# Substitutions in a minibinder against a Hymenobacter DUF1905 protein

The target is a DUF1905 domain-containing protein from Hymenobacter, possibly just one domain of it.

Target sequence: MRRPGERAAYPMPIELFIGDVTLERFPGKGGWTYAPLPATVAAPRSWFNQLRVSGQIDDFALENATLMPLGGGQLFLPVRAAIRKQIGKEAGDVVRLQLLCADEEAPLMVSEEDFTECLAEVPGALACYAQLPATARQAWVAWVAAAPTDEQKVARMETACQRLAAHSGPAPCLPSA

The site combines helices and loops, with hydrophobic side chains lying among acidic ones. A helical minibinder of 63 residues is modelled against it.

Starting binder sequence: QINEDADVREAAEYLASRGGSIPEQTLRTWHRWTRRFLRRNGRETPQSVRDLFMRFAVMEAFQ

Structure prediction before any mutation:
């Protein structure tokens, strides 16, 4: 038995879900086919942002799939056309899932060089940043780098660009953590 | 091979299926930032870029 977030010397994947689910399709043109997971598989909000899974759907091996939010704390597995063709299934059909949580990857490191290269793509943002005191520059970079998940690092980078590009006065305030 | 056009199209199609949209140029900017961060960390692969980019796009749709 493995606890969430714990790593041993020989990492044991955490069993997330084994069971049958019915494939569904989002409405509208271009809607994805997906496997909804039962509500009992819901994870804390911060944790599901990091859920990568492996395992199987029927006899097809899943090596690096991502669970995505369906709403209301529920998760789903997108089932791409290549997978559907190989297992011979479509929306309305039942599939057997065997899902394991993948080991966590090391968090991304975000250097000042990375941060400023991103700012350079947004008019005015780099120029504003360059005029900040060293402590304020370090605070912006640290705030982006300290985001709890890698996707939140990208979100904080967007916020930094927006605020630095819009600012015309003294150093802009950092958002509250 | 990393494919910005394909990854951006997949994200846009997903968002549209859920009734939302993000401008294509914004998605392309986010994709390039994702690649840059992963490249500097030695993890720039087609799967890693697509996964991180998609997790961010999905987070924006539901956060």
């Amino acid at each position: 038995m493995r606890r969430p977030g714990e790593r041993a010397a020989y990492p044991m994947p955490i069993e997330l879900f084994i069971g049958d689910v019915t494939l569904e399709r989002f409405p509208g043109k271009g809607g994805w086919t997906y496997a909804p997971l039962p509500a009992t598989v819901a994870a804390p909000r911060s944790w599901f942002n990091q859920l990568r899974v492996s395992g199987q759907i029927d006899d097809f091996a899943l090596e690096n799939a991502t669970l995505m939010p369906l709403g209301g704390g529920q998760l789903f597995l997108p089932v791409r056309a290549a997978i559907r063709k190989q297992i011979g299934k479509e929306a309305g059909d039942v599939v057997r899932l065997q899902l394991l949580c993948a080991d966590e990857e090391a968090p991304l490191m975000v250097s000042e060089e990375d941060f400023t290269e991103c700012l350079a793509e947004v008019p005015g943002a780099l120029a504003c940043y360059a005029q900040l005191p060293a402590t304020a520059r370090q605070a912006w970079v640290a705030w982006v780098a300290a985001a709890p998940t890698d996707e939140q690092k990208v979100a904080r980078m967007e916020t930094a660009c927006q605020r630095l590009a819009a600012h015309s006065g003294p150093a802009p305030c950092l958002p509250s953590a | 091979q990393i494919n910005e056009d394909a990854d951006v199209r997949e994200a846009a199609e997903y968002l549209a299926s859920r009734g939302g949209s993000i401008p294509e140029q914004t998605l392309r900017t986010w994709h390039r930032w994702t690649r840059r961060f992963l490249r500097r960390n030695g993890r720039e692969t087609p799967q890693s870029v697509r996964d991180l980019f998609m997790r961010f796009a999905v987070m924006e749709a539901f956060q």

All structures and binding outcomes here are predictions, with no affinity measurements behind them. Each candidate is made from the current lead and compared with it, beginning with the starting binder.

## R43→N + M59→N

Binder loop residue R43 forms salt bridges with target E105 and D150 and hydrogen-bonds to the A106 backbone. Binder M59, in helix 3, rests against target E151 and Q152. Does replacing both with asparagine hurt binding?

Yes, predicted binding suffers greatly, and no reliable bound arrangement emerges. Short, neutral asparagine probably cannot replace those contacts, though neither substitution can be blamed alone.

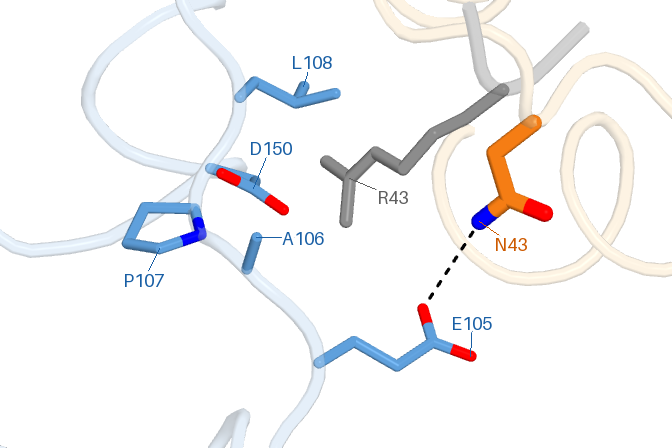
R43→N beside target E105, A106 and D150, with the old side chain gray, the new one orange and target residues blue. Each close-up shows one of several predicted models, with close polar atoms joined by dashes; the text follows the consensus of the predictions, so the two can differ.

## W33→M + N41→S

In binder helix 2, W33 covers target C118, M157, E158 and C161, while binder N41 touches target L108 and hydrogen-bonds to the M109 backbone. With methionine and serine swapped in, does the binder hold on any differently?

Yes, it is predicted to lose some hold, and its placement becomes uncertain. Serine may fall short of the backbone, or methionine may fit poorly.

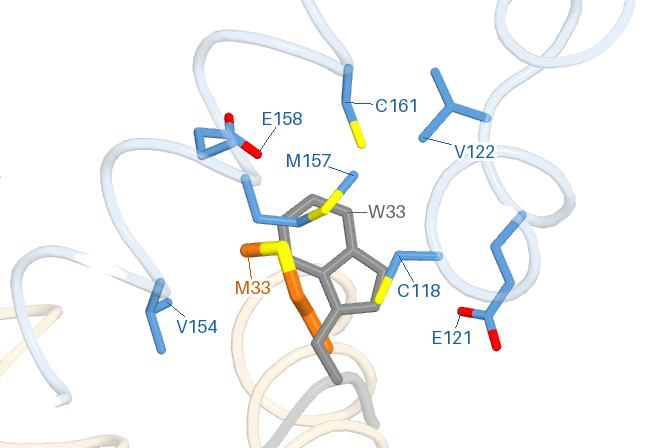
W33→M near target C118, M157 and E158.

## W30→Y + R40→S

On helix 2, binder W30 hydrogen-bonds to target E158, and binder R40 forms salt bridges with target E113, D114 and E117. Could tyrosine and serine cost the binder some grip?

No, the predicted grip tightens, and this candidate becomes the current lead. Y30 keeps the hydrogen bond to target E158 and also lies against it, while S40 hydrogen-bonds to target D114. Exposed salt bridges often contribute little because water competes for the charges, which may make these expendable. Either substitution could supply the gain.

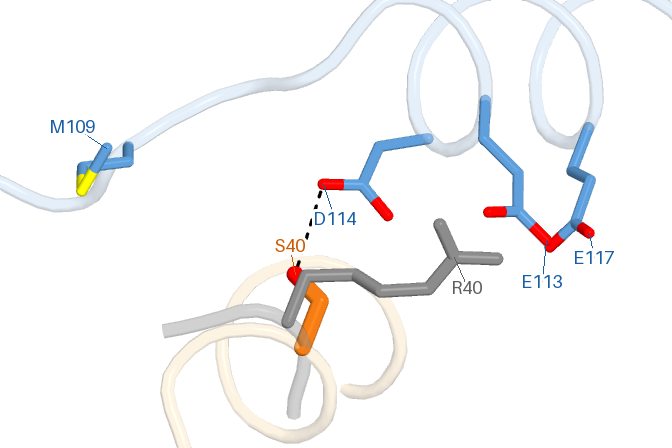
R40→S beside target E113, D114 and E117.

## N41→W

Binder N41 still touches target L108 and bonds to the M109 backbone. Does tryptophan here hurt binding?

Yes, computed binding is far worse, with no dependable placement. The bulky ring probably cannot fit where the small amide approaches the target's backbone.

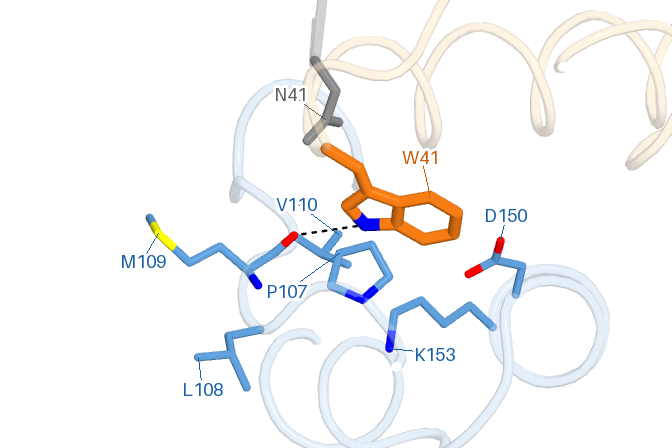
N41→W near target L108, M109 and V110.

## E13→Y + R55→E

Binder E13, in helix 1, only grazes target G30. Binder R55, in helix 3, contacts target Q50 and T66 and forms a salt bridge with E151. With tyrosine and glutamate swapped in, does the hold change?

Yes, much of the predicted hold is lost. The binder shifts, Y13 finds no lasting partner, and helix 1 loses contacts with target F26 and W32. E55 sits near the equally negative target E151, so repulsion is a plausible contributor.

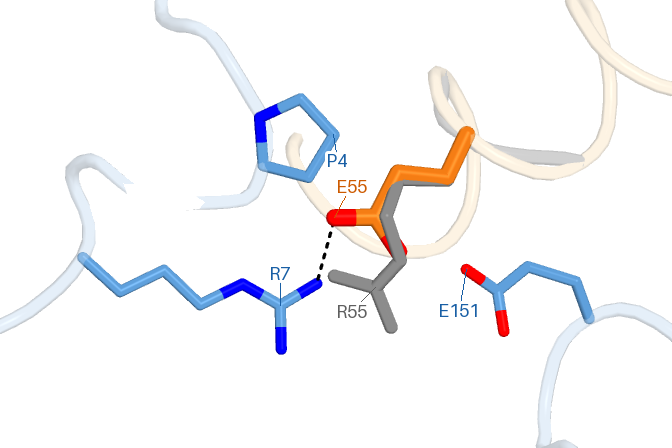
R55→E with target P4, R7 and E151, the old binder overlaid on the new pose.

## F37→Y

Binder F37, in helix 2, nestles among target V110, D114, C118, K153, V154 and M157. Could tyrosine cost the binder some grip?

Yes, the modelled grip loosens sharply, leaving no convincing complex. Tyrosine adds only a hydroxyl, which suggests that this largely hydrophobic pocket lacks the room or a hydrogen-bond partner for it.

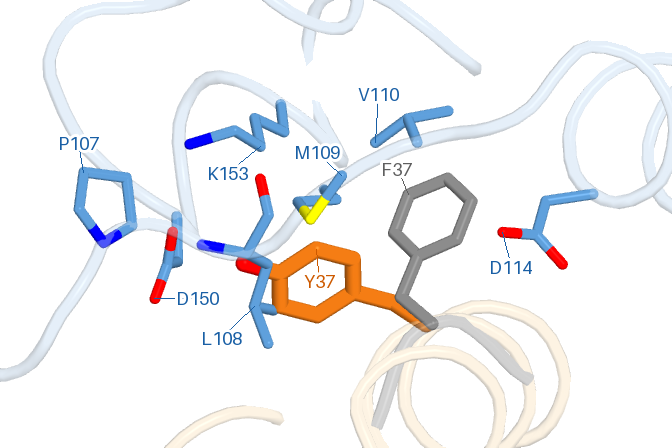
F37→Y near target V110, D114 and K153, the variant overlaid on the earlier design's pose.

## R50→Q + R55→M

Binder R50, in helix 3, lies against the likewise positive target R80, while binder R55 pairs with target E151. Does replacing them with neutral glutamine and methionine hurt binding?

Yes, predicted binding falls steeply, and the binder's position is unresolved. Losing the salt bridge may outweigh any relief from repulsion, although the two effects are not separated.

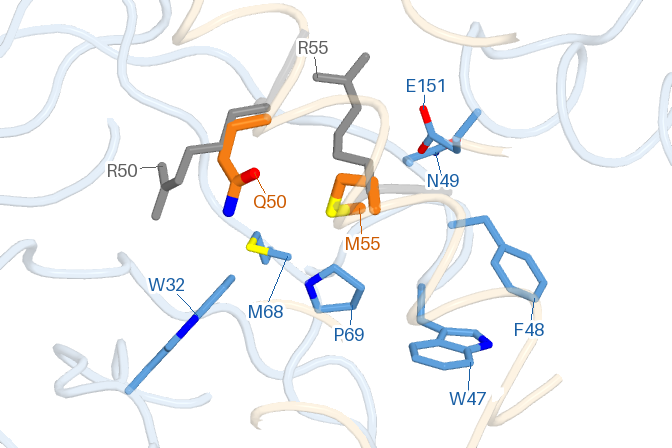
R50→Q + R55→M with target W47, M68 and E151.

## F56→V

Binder F56, in helix 3, leans on target E151, V154 and A155. With valine swapped in, does the binder hold on any differently?

Yes, it is predicted to hold far better, and V56 joins the current lead. Valine keeps contact with target E151 and V154 but no longer reaches A155. The contacts alone do not explain the gain; perhaps a compact side chain lets the helices sit together more comfortably.

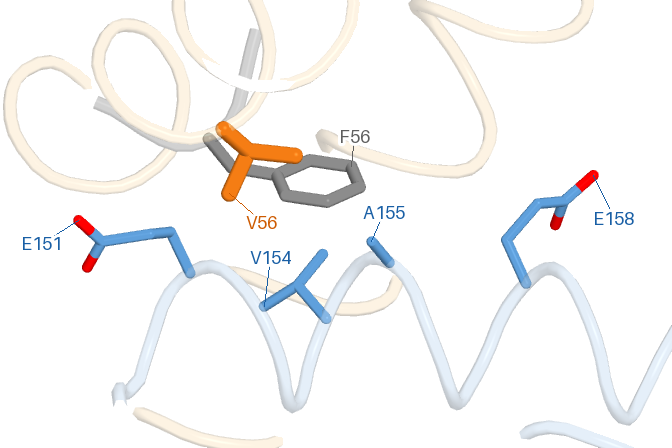
F56→V facing target E151, V154 and A155.

## M54→L + V56→M

In helix 3, binder M54 touches target W32 and M68, and binder V56 meets target E151 and V154. Could leucine and methionine cost some grip?

Yes, the computed grip loosens. L54 keeps the same partners, while M56 extends to target A155, as phenylalanine did. This fits a preference for compactness at binder position 56, though L54 may also contribute.

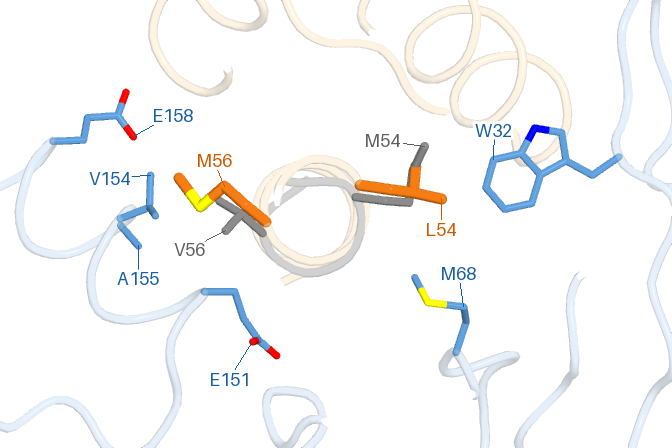
M54→L + V56→M with target W32, M68, V154 and A155.

## R43→W

In the current lead, R43 pairs with target E105, bonds to the A106 backbone and touches L108. Does tryptophan in this binder loop hurt binding?

Yes, it badly hurts predicted binding, and no trustworthy arrangement remains. A rigid, neutral ring probably cannot match arginine's flexible reach toward the target's backbone and nearby acid.

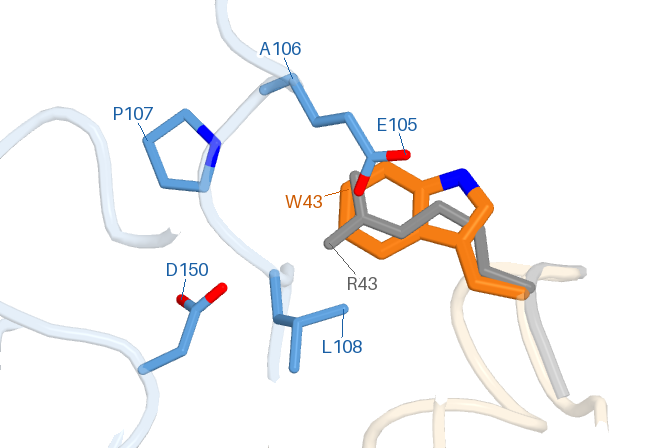
R43→W near target E105, A106 and L108, the variant overlaid on the earlier design's pose.

## F37→V + R55→T

Binder F37 fills the pocket around target V110, V144, V154 and M157, and binder R55 bridges to target E151. With valine and threonine swapped in, does the hold change?

Yes, the modelled hold weakens. V37 touches target L108, V110 and M157 but misses V144 and V154. T55 meets target E151 without a salt bridge. A less completely filled pocket and the lost charge pair could both matter.

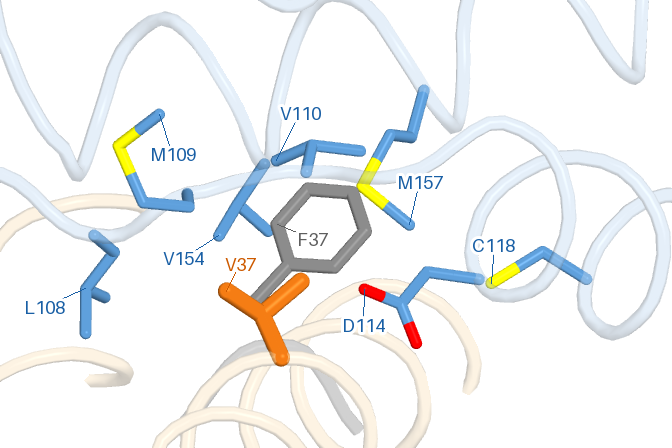
F37→V among target L108, V110 and M157.

## N41→E + V56→L

Binder N41 bonds to the backbone of target M109, while binder V56 sits against target E151 and V154. Could glutamate and leucine cost some grip?

Yes, the predicted grip loosens greatly. The binder moves, leaving E41 just brushing target R80 and A81, and L56 against target F76. An added negative charge may be unwelcome at the acidic site, and leucine's extra bulk may compound the problem.

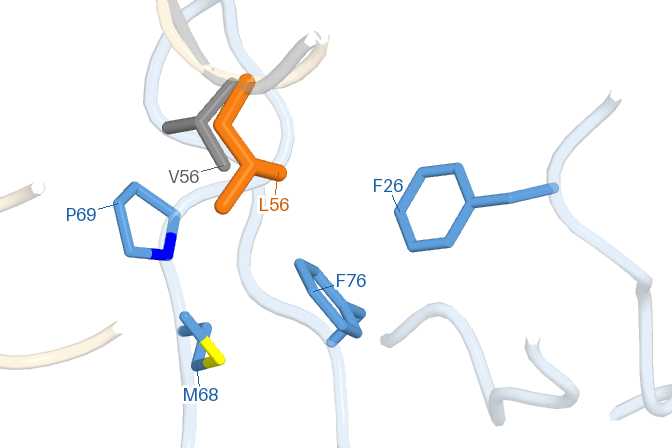
V56→L with target F26, M68 and F76, the old binder overlaid on the new pose.

## Y30→L

Binder Y30, in helix 2, now lies across target V154 and E158. Does leucine hurt binding?

Yes, binding is expected to be far weaker, and the bound geometry is unclear. Tryptophan and tyrosine are both accommodated here, suggesting that a flat ring with a polar group suits this partly charged surface.

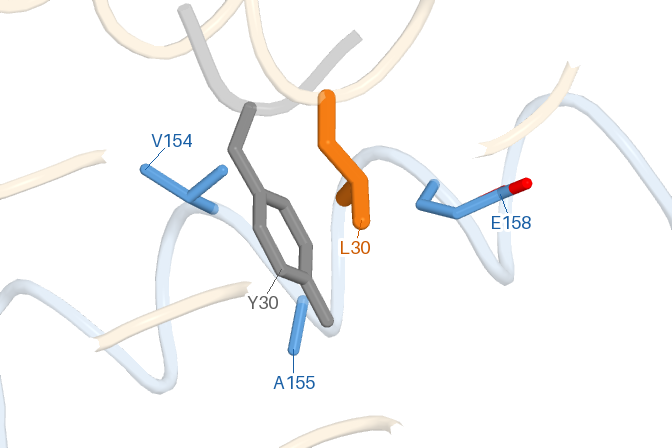
Y30→L beside target V154, A155 and E158.

## W33→I + R50→K

Binder W33 spans target C118, E121, V122, M157, E158 and C161, and binder R50 remains near target R80. With isoleucine and lysine swapped in, does the binder hold on any differently?

Yes, the predicted hold improves, and both substitutions enter the current lead. I33 touches target C118, V154, M157 and E158, while K50 makes no persistent contact. A neater hydrophobic fit, less repulsion from target R80, or both may account for it.

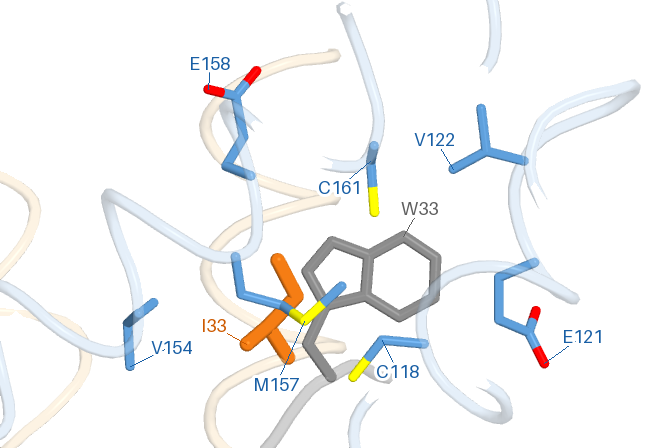
W33→I among target C118, V154, M157 and E158.

## T34→F + Q47→V

Binder T34, in helix 2, scarcely reaches target V154, and binder Q47, in helix 3, has no regular target partner. Could phenylalanine and valine cost some grip?

Yes, the computed grip is far looser. V47 stays out of contact, while F34 presses against target L108, D150, E151 and V154. Other contacts disappear, including binder F37 with target V144, so the new ring may wedge the surfaces apart.

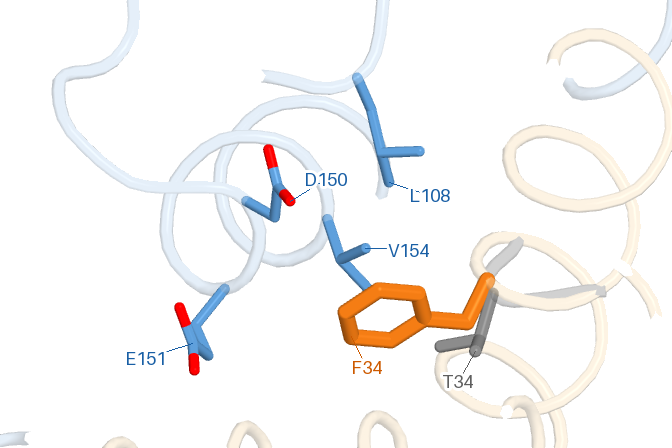
T34→F with target L108, D150, E151 and V154, the old binder overlaid on the new pose.

## T29→R + T34→I

On helix 2, binder T29 rests on target E158, and binder T34 skims target V154. Do arginine and isoleucine hurt binding?

Yes, predicted binding drops heavily, with no well-defined complex. Arginine could in principle pair with target E158, but the larger side chains may crowd the interface. Without reliable contacts, the cause stays open.

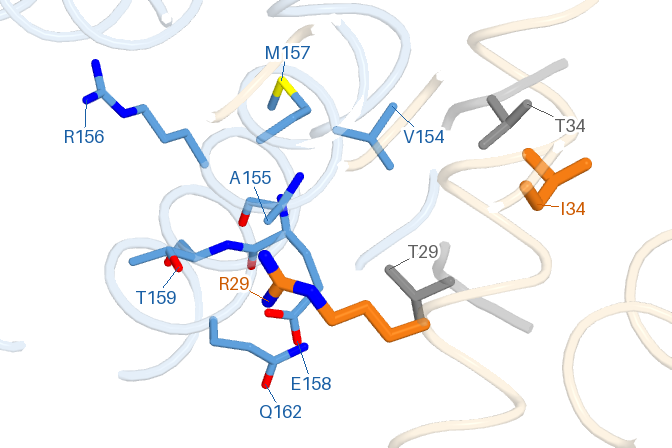
T29→R + T34→I near target V154 and E158, the variant overlaid on the earlier design's pose.

## T34→I + F37→L

Binder T34 lies at the edge of target V154, and binder F37 reaches into the neighbouring pocket as far as target V144. With isoleucine and leucine swapped in, does the hold change?

Not really; the predicted hold is about the same, and the current lead stays. I34 settles against target V154, while L37 retains only target V110 and D114. Added contact at one position may offset the loss at the other. Isoleucine's tolerance here also casts suspicion on R29 in the previous candidate.

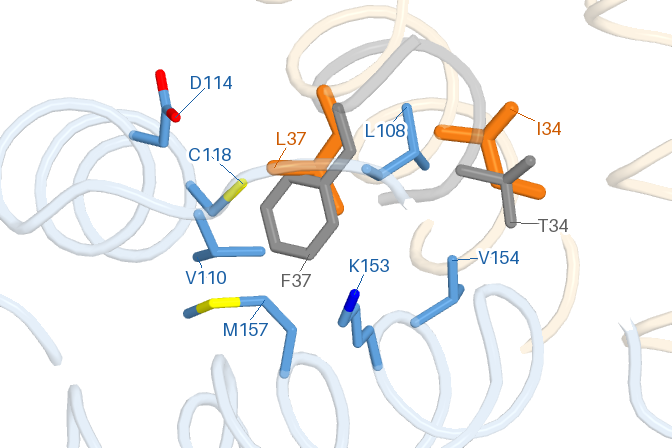
T34→I + F37→L with target V110, D114, V154 and M157.

## The resulting binder

The best design overall carries W30→Y + W33→I + R40→S + R50→K + F56→V and is predicted to bind far better than the starting binder.

Final sequence: QINEDADVREAAEYLASRGGSIPEQTLRTYHRITRRFLRSNGRETPQSVKDLFMRVAVMEAFQ

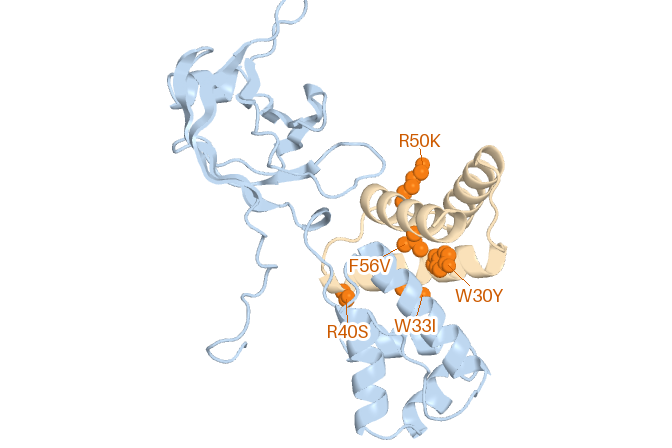
The whole final complex, with the target pale blue, the binder pale orange and side chains that differ from the start as orange spheres.

## What this target wants from a binder

The predictions favor an interface carried by binder helices 2 and 3 and the loop between them. At its centre, binder F37 fills the pocket lined by target V110, V144, V154 and M157. They also favor an aromatic residue at binder position 30, against target V154 and E158, and compact valine at 56, against target E151 and V154. F56→V is the only gain traced to a single substitution. Binder Y30 with S40, and I33 with K50, are favored as pairs.

Around this core, the predictions favor keeping three polar binder residues: N41 for the backbone of target M109, R43 for the backbone of target A106, and positive R55 for target E151. The evidence for R55 comes entirely from paired substitutions. Salt bridges are not needed everywhere, since a small serine serves at binder position 40.

On the binder, the predictions argue against tyrosine at 37, leucine at 30, tryptophan at 41 or 43, and probably against a ring at 34 or side chains larger than valine at 56. They favor a close fit at each position over extra bulk.